# Nanobody design against a MaoC-like domain-containing protein

The target is a MaoC-like domain-containing protein from Burkholderiales.

Target sequence: MQNETTLKAGATMSFRKTMTVAEQAFFTGISGNLAPLHVDAAAAREAGFTNMLSFEMAVLALASTCLNRIAGKAWRLGKLDLAFDAPVVVGSTIEAIATVTGVAATALTFDVRCVIDTEDGGRQVIGGTAAMLPLVG

Starting nanobody, numbered sequentially along the chain: QVQLVQSGGGLVQAGGSLRLSCAASVRISSLLLMGWYRQAPGKQRELVADIFSRGIIRYADSGKGRFTISRDNAKNTVYLQMNRLKPEDTAVYYCHAHTRGDNPEGAWGQGTQVTVSS

Predicted structure:
Amino acid sequence: MQNETTLKAGATMSFRKTMTVAEQAFFTGISGNLAPLHVDAAAAREAGFTNMLSFEMAVLALASTCLNRIAGKAWRLGKLDLAFDAPVVVGSTIEAIATVTGVAATALTFDVRCVIDTEDGGRQVIGGTAAMLPLVG
Amino acid sequence: QVQLVQSGGGLVQAGGSLRLSCAASVRISSLLLMGWYRQAPGKQRELVADIFSRGIIRYADSGKGRFTISRDNAKNTVYLQMNRLKPEDTAVYYCHAHTRGDNPEGAWGQGTQVTVSS
Repeated sequence: MQNETTLKAGATMSFRKTMTVAEQAFFTGISGNLAPLHVDAAAAREAGFTNMLSFEMAVLALASTCLNRIAGKAWRLGKLDLAFDAPVVVGSTIEAIATVTGVAATALTFDVRCVIDTEDGGRQVIGGTAAMLPLVG
Repeated sequence: QVQLVQSGGGLVQAGGSLRLSCAASVRISSLLLMGWYRQAPGKQRELVADIFSRGIIRYADSGKGRFTISRDNAKNTVYLQMNRLKPEDTAVYYCHAHTRGDNPEGAWGQGTQVTVSS
């Protein structure tokens, strides 16, 4: 059992990134989503946040790095079943973690988390599951 | 290379308690996570509980409310306190740790048998 020839439940990968105004601007352009909580800091402050809210889908995208790094080139993302447990403000550093929960010929299944640092330790902001399917051509 | 040495386990009557220990060869505060998996005969290995580097703890539903994971950074040790044990908790329990490196497998302890008799 060397290297990447056998995956088992518990195999884990993490990816850590600070989501700045630069990432926010890129995702605004990608998505076309101009909701004031995401693009207007004054609107976000009025709603009680310290900055604009990161896009939930942009935060989630960090998990895709973990999934691909574990699964390798023979697999593609097939399913996500996740909750967005808490809002994230622009400027936060997020760590995405994916852990294999099942290995079969027809699917790799994963537990997925995204967490942020807080003054009290850490907070989960995304939690759920993913499945990757065999690549078919 | 993270090495994990487990202790604890054994035979206990239903309703009893056991405490599992897992000592790491590195500072556990530097790990991405440490936790416990279990594997019953004929089943795939499943998460029991883990503790993430920032102190975030997760419990699988099967042991939630009965099991407590904790760590002692000075001793480089993670514990699983298992209370109100049921026969369904019978399995080999494995300590698991992961770094932020390229090795998705991480490190595994040698396993310890927990048997809960009715």

All structures and effects on binding described here were computed, not measured, and each outcome reflects a prediction model's assessment of the interface.

1. Arg100Gln changed a CDR3 arginine that formed a salt bridge with the target's Glu95 while lying near the target's like-charged Arg16. Predicted binding was reduced, and the starting nanobody remained the best design so far. Gln100 hydrogen-bonded to Glu95, but a neutral amide cannot make an ion pair. The lost attraction probably outweighed any relief from repulsion by Arg16.

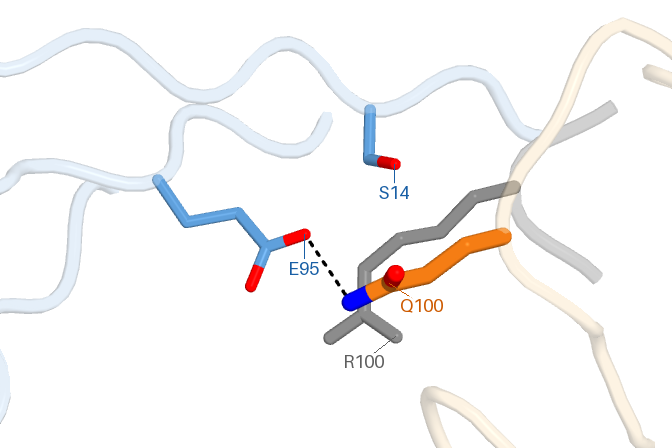
Arg100Gln beside the target's Ser14 and Glu95, with the old side chain in gray, the new one in orange and target residues in blue. The close-ups each come from a single predicted structure, whose polar contacts are dashed; the text goes by what most predictions agree on, which may be fewer bonds.

2. His98Asn replaced a CDR3 histidine that rested against the target's Thr12 and hydrogen-bonded to its backbone. The edit was predicted to be beneficial and was carried forward. Asn98 still touched Thr12, without the hydrogen bond, and the binder's framework Arg45 gained contact with the target's Lys8. A smaller side chain may have let the binder settle more comfortably against this strand.

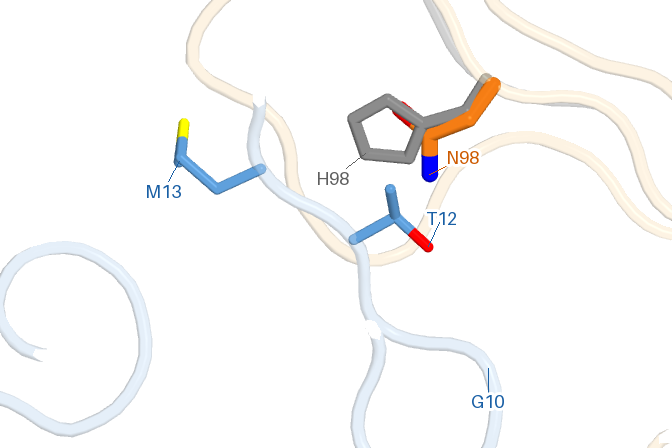
His98Asn with the target's Gly10, Thr12 and Met13.

3. Arg54Ile altered a CDR2 residue that made salt bridges to the target's Glu95 and Asp117, lay near Arg16, and touched Val115, Gly121 and Gly122. It was predicted to diminish binding sharply and was dropped. Ile54 kept a backbone hydrogen bond to Gly122 and contact with Val115 and Asp117, but neither salt bridge survived. A rigid, branched hydrocarbon was probably a poor neighbor for the Asp117 carboxylate.

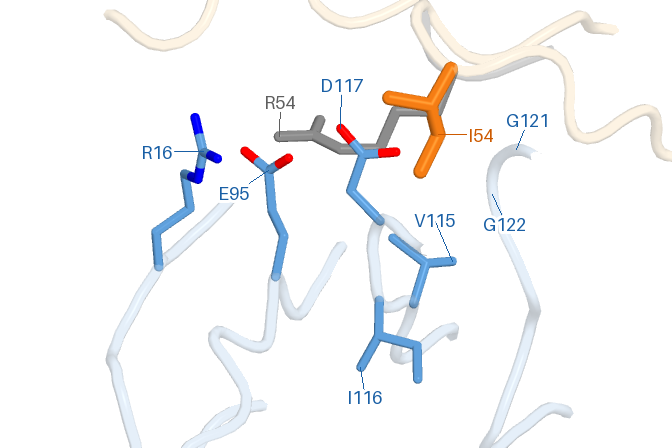
Arg54Ile among the target's Arg16, Glu95, Val115, Asp117, Gly121 and Gly122.

4. Phe52Thr removed a CDR2 aromatic ring that lay across the target's Glu95, Ile97 and Val115. Predicted binding was improved, making this the best design so far. Thr52 only grazed the target's Ile97 and Arg113, and the binder's Arg54 lost its salt bridge to Glu95 and its packing against Gly122. These losses do not explain the gain, though the ring may have been too bulky for this site.

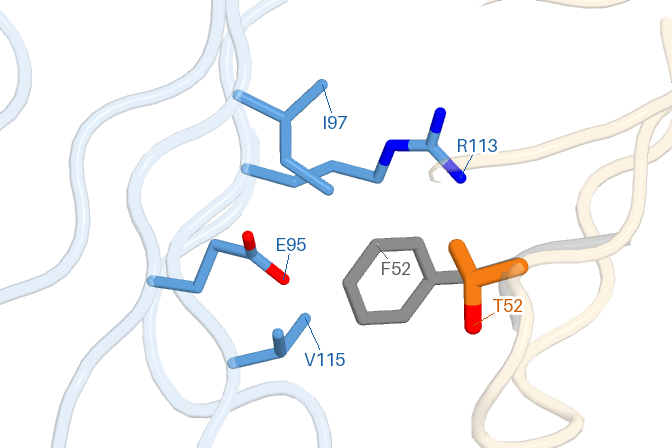
Phe52Thr facing the target's Glu95, Ile97, Arg113 and Val115.

5. Thr99Glu put a negative charge at a CDR3 position with no stable contact to the target. The edit was predicted to be neutral and was not kept. Glu99 found no partner either, which probably explains the tolerance. Elsewhere, the binder's Arg58 gained a hydrogen bond to the target's own Thr99, with no evident benefit.

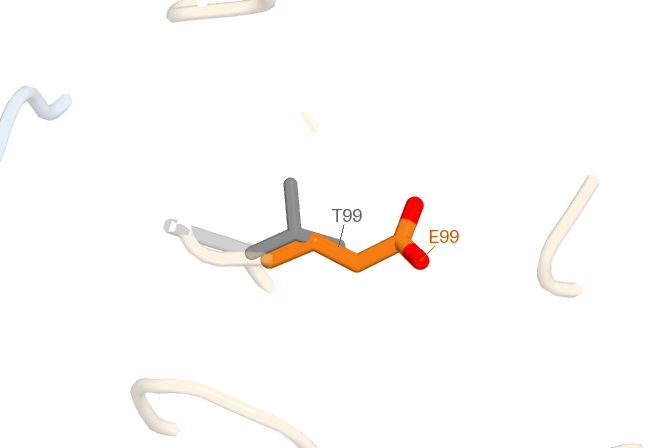
Thr99Glu, with no target residue near enough to be drawn.

6. Asn103Asp exchanged an amide for a carboxylate at a CDR3 position that only brushed the target's Thr12. Predicted binding was unchanged, so Asn103 stayed. Asp103 made the same faint contact. The two residues are nearly identical in shape, and the new charge apparently had little to attract or repel.

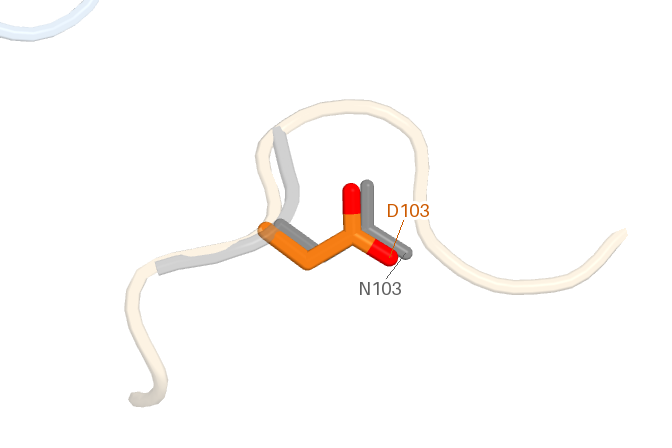
Asn103Asp, shown without target residues because none lies close enough.

7. Ile56Trp/Arg100Gln/Gly101Pro changed CDR2 and CDR3 together. Ile56 had sat against the target's Val115, Gly122 and Arg123, Arg100 had paired with Glu95, and Gly101 had skimmed Met13. The variant was expected to reduce affinity greatly and was discarded. It could not be placed reliably on the target, so its contacts are unknown. Arg100Gln had been unfavorable alone, and a bulky tryptophan or a backbone-restricting proline could have added to the cost.

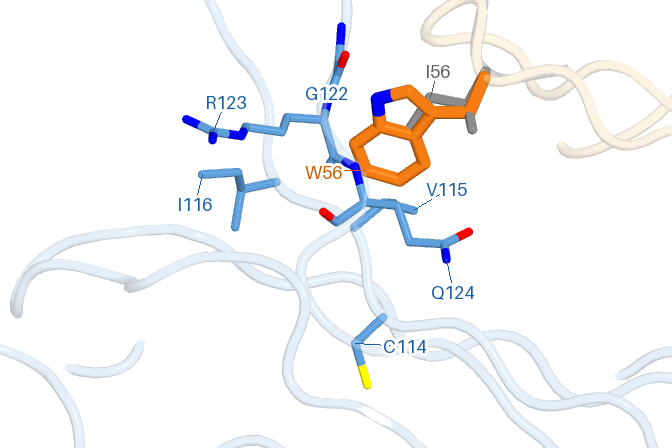
Ile56Trp, with the variant laid onto the earlier design's pose, near the target's Val115, Gly122, Arg123 and Gln124.

8. Pro104Gly stripped the ring from a CDR3 residue that nestled against the target's Ala11 and Met13 and shared a backbone hydrogen bond with Thr12. It was predicted to be strongly deleterious, and proline was retained. Gly104 kept the hydrogen bond but lost the packing. The binder's Arg45 also lost its hydrogen bond to the target's Ala9 backbone, and a new one from the binder's Gly101 to the target's Ser14 did not compensate. Backbone pairing seemed to need support from a nonpolar side chain.

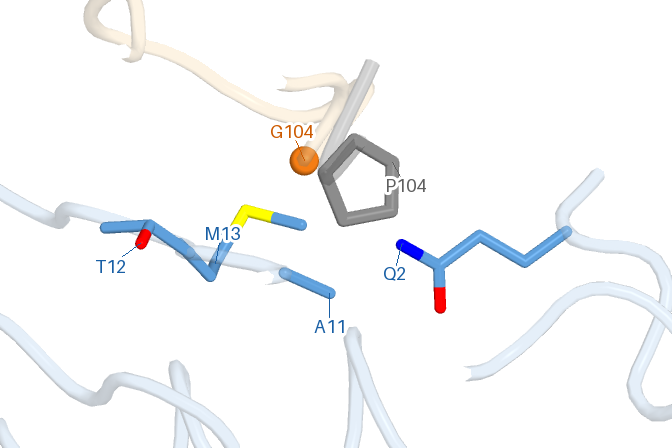
Pro104Gly with the target's Ala11, Thr12 and Met13.

9. Pro104Thr placed a small, hydroxyl-bearing residue where the same proline met the target's Ala11, Thr12 and Met13. Predicted binding was greatly reduced, and the edit was set aside. Thr104 made only glancing contact with the target's Leu7, Ala11, Thr12, Met13 and Ile70. The backbone hydrogen bond to Thr12 disappeared, as did that from the binder's Arg45 to Ala9. Threonine was probably too small and polar for this largely hydrophobic patch.

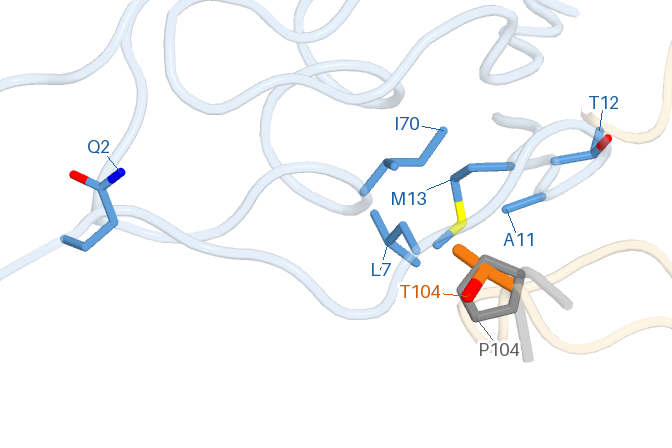
Pro104Thr by the target's Leu7, Ala11, Thr12, Met13 and Ile70.

10. Leu32Arg introduced a charge in CDR1, where leucine had leaned on the target's Ser14 and Ile97. The edit was predicted to be very harmful and was not adopted. No dependable binding arrangement emerged, so any explanation is tentative. A long, charged side chain would be hard to bury against Ile97 and might also be repelled by the target's nearby Arg16.

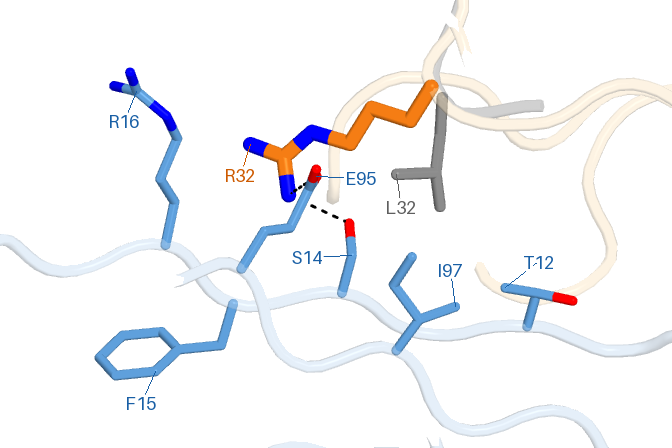
Leu32Arg near the target's Ser14, Arg16, Glu95 and Ile97.

11. Arg54Gly deleted a CDR2 side chain that, in the best design so far, paired with the target's Asp117, touched Gly121 and lay near Arg16. It was predicted to be harmless but brought no gain, so Arg54 stayed. Gly54 preserved the backbone hydrogen bond to Gly122, and the binder's Leu32 gained contact with the target's Glu95. The salt bridge was thus dispensable here, perhaps because repulsion from Arg16 left with it. This suggests that isoleucine had suffered from its shape or hydrophobicity as well as any loss of charge, though it was tried in a different background.

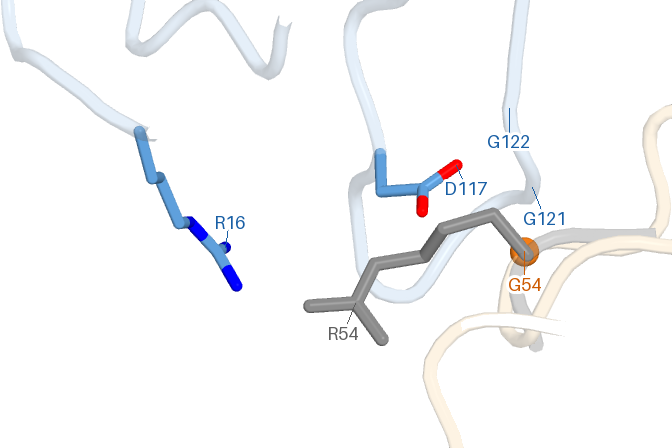
Arg54Gly with the target's Arg16, Asp117, Gly121 and Gly122.

12. Thr52Leu/Ile57Ala/Pro104Ile combined two CDR2 edits with one in CDR3. Thr52 had lightly touched the target's Ile97 and Arg113, Ile57 had no lasting contact, and Pro104 had lain against Ala11 and Met13. The variant was predicted to boost binding and became the best design so far. Leu52 fitted against Ile97, Arg113 and Val115, while Ile104 covered Ala11, Thr12 and Met13 and kept the backbone hydrogen bond. Ala57 stayed out of contact, and the binder's Arg54 regained its Glu95 salt bridge and Val115 contact. Fuller nonpolar packing is a plausible cause, but no single edit can be credited.

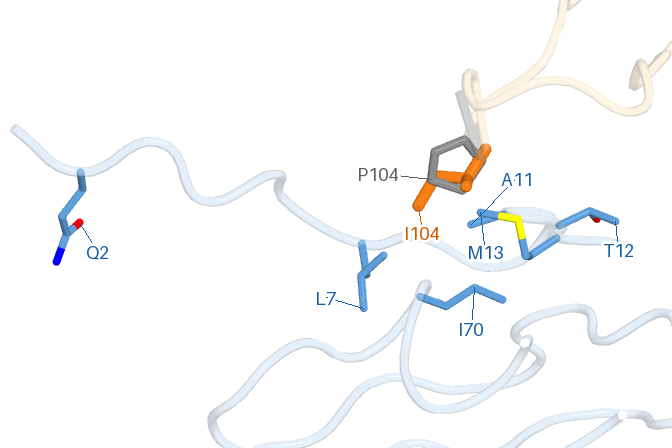
Pro104Ile against the target's Leu7, Ala11, Thr12, Met13 and Ile70.

13. Arg54Val/Arg100Leu/Ile104Asn replaced both arginines that paired with the target's Glu95, with Arg54 also bridging to Asp117, and the isoleucine covering Ala11, Thr12 and Met13. Predicted binding was severely reduced, and none of the edits was kept. Val54 held only Gly122, Leu100 hardly reached Ser14 and Glu95, and Asn104 retained just the backbone hydrogen bond to Thr12. The binder's Arg45 lost the target's Lys8 and Ala9, although its Ile56 gained Gln124. Losing salt bridges and hydrophobic packing together probably explains the drop, but their shares cannot be separated.

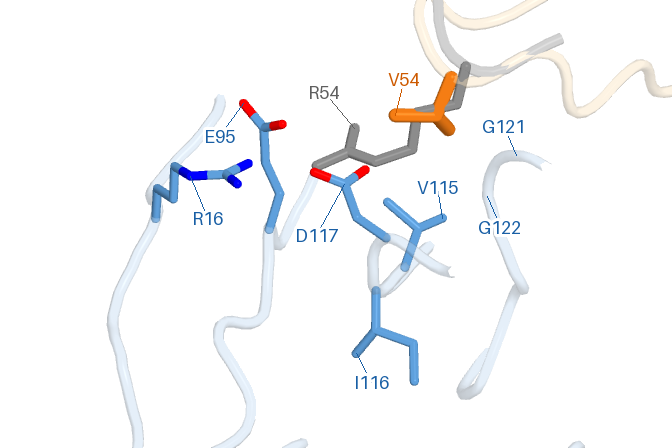
Arg54Val among the target's Arg16, Glu95, Val115, Asp117 and Gly122.

14. Leu52Phe/Asn98His/Ile104Val restored two starting residues and shortened the side chain at 104. Leu52 had contacted the target's Ile97, Arg113 and Val115, Asn98 had touched Thr12, and Ile104 had spanned Ala11 to Met13. This variant was expected to reduce affinity substantially and was rejected. Phe52 met the same partners as leucine, and His98 added Met13 contact and a hydrogen bond to Ser14. Val104 kept its backbone bond but packed against Ala11 alone, and the binder's Arg54 lost Glu95 and Val115. The result fitted the earlier gains from replacing Phe52 and His98, though the smaller valine may also have contributed.

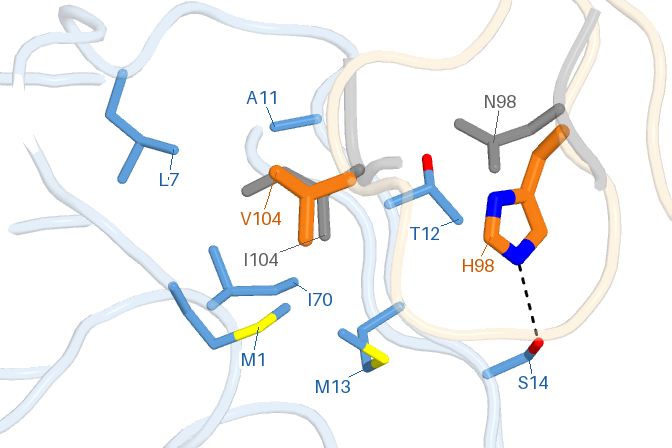
Ile104Val and Asn98His along the target's Ala11, Thr12, Met13 and Ser14.

15. Ile104Phe enlarged the CDR3 side chain lying over the target's Ala11, Thr12 and Met13. The edit was predicted to be neutral, and Ile104 remained. Phe104 kept those contacts and the backbone hydrogen bond while extending to the target's Leu7 and Ile70. The patch evidently had room for an aromatic ring, but isoleucine may already have covered the part that mattered.

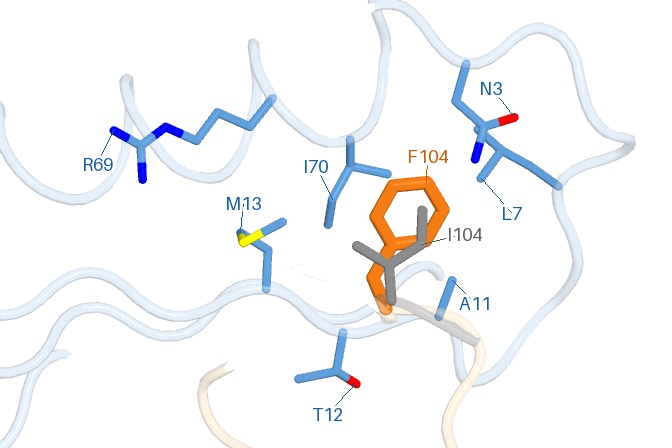
Ile104Phe with the target's Leu7, Ala11, Thr12, Met13 and Ile70.

16. Arg100Pro/Gly101Phe/Glu105Pro rewrote three CDR3 positions. Arg100 had formed a salt bridge with the target's Glu95, Gly101 had no persistent contact, and Glu105 had loosely approached Thr6, Leu7, Lys8 and Ala11. The combination was predicted to be highly deleterious and was abandoned. Its position on the target was too uncertain to assign contacts. Besides removing the salt bridge, adding two prolines and replacing a flexible glycine may have denied the loop its binding shape.

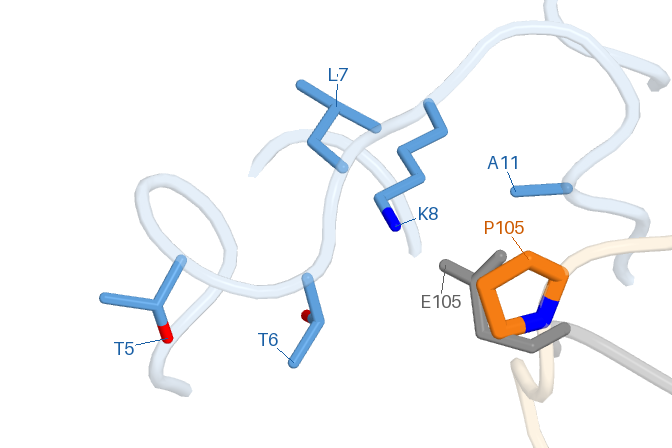
Glu105Pro near the target's Thr6, Leu7, Lys8 and Ala11.

17. Arg54Lys preserved the charge of the CDR2 residue that bridged to the target's Glu95 and Asp117 and touched Val115, Gly121 and Gly122. Predicted binding was unchanged, and arginine was kept. Lys54 made both salt bridges and a backbone hydrogen bond to Gly122, while the binder's Arg45 and Ile104 lost contact with the target's Lys8 and Met13, respectively. A flexible chain with a positive tip apparently served as well in either form.

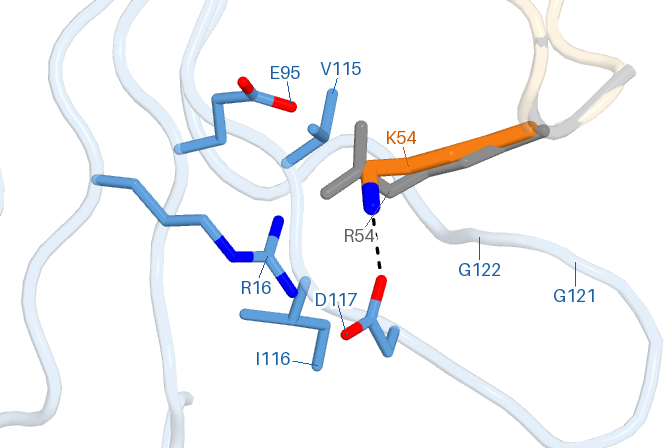
Arg54Lys beside the target's Arg16, Glu95, Val115, Asp117 and Gly122.

The best design overall was variant 12, which differed from the start by Phe52Leu/Ile57Ala/His98Asn/Pro104Ile. Its interface was modelled with confidence, and its predicted binding was greatly improved over the starting nanobody.

Final sequence: QVQLVQSGGGLVQAGGSLRLSCAASVRISSLLLMGWYRQAPGKQRELVADILSRGIARYADSGKGRFTISRDNAKNTVYLQMNRLKPEDTAVYYCHANTRGDNIEGAWGQGTQVTVSS

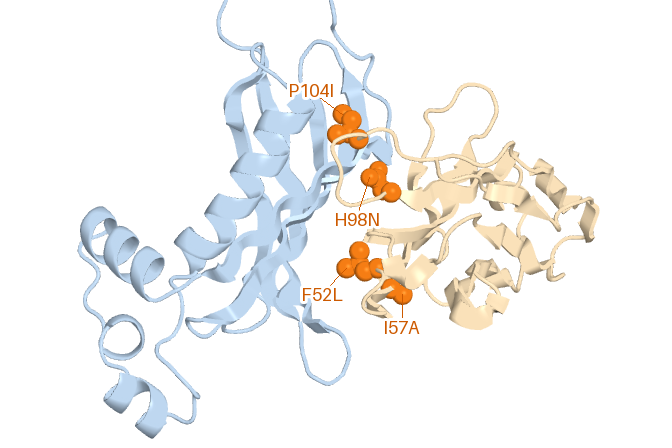
The final complex, with the target in pale blue, the binder in pale orange and side chains that differ from the start as orange spheres.

Along the target's strand from Gly10 to Ser14, the predictions favor backbone pairing supported by nonpolar packing. Binder position 104 should hydrogen-bond to the Thr12 backbone and cover Ala11 and Met13. Isoleucine and phenylalanine did this comparably, and proline was clearly preferred to glycine or threonine. At binder position 98, asparagine was favored over histidine. The framework's Tyr37 and Trp108 against the target's Gly10, and Arg45 against Lys8 and Ala9, completed this side, though they were never varied.

Over the target's Ile97 and Val115, the predictions favor moderately sized, uncharged side chains: leucine at binder position 32, leucine or threonine rather than phenylalanine at 52, and isoleucine at 56, which was never tested alone. Around this patch, they favor arginine at binder position 100 for the target's Glu95. Position 54 accepted arginine or lysine facing Glu95 and Asp117, and even glycine in one background. The binder's unedited Asp50 and Arg58 paired with the target's Arg113 and Asp111, respectively, while binder positions 99 and 103 tolerated acidic residues without benefit.

The predictions argue against arginine at binder position 32, branched hydrophobic residues at 54, loss of the positive charge at 100, and glycine or small polar residues at 104. New prolines in CDR3 also merit caution, although they were tried only alongside other edits.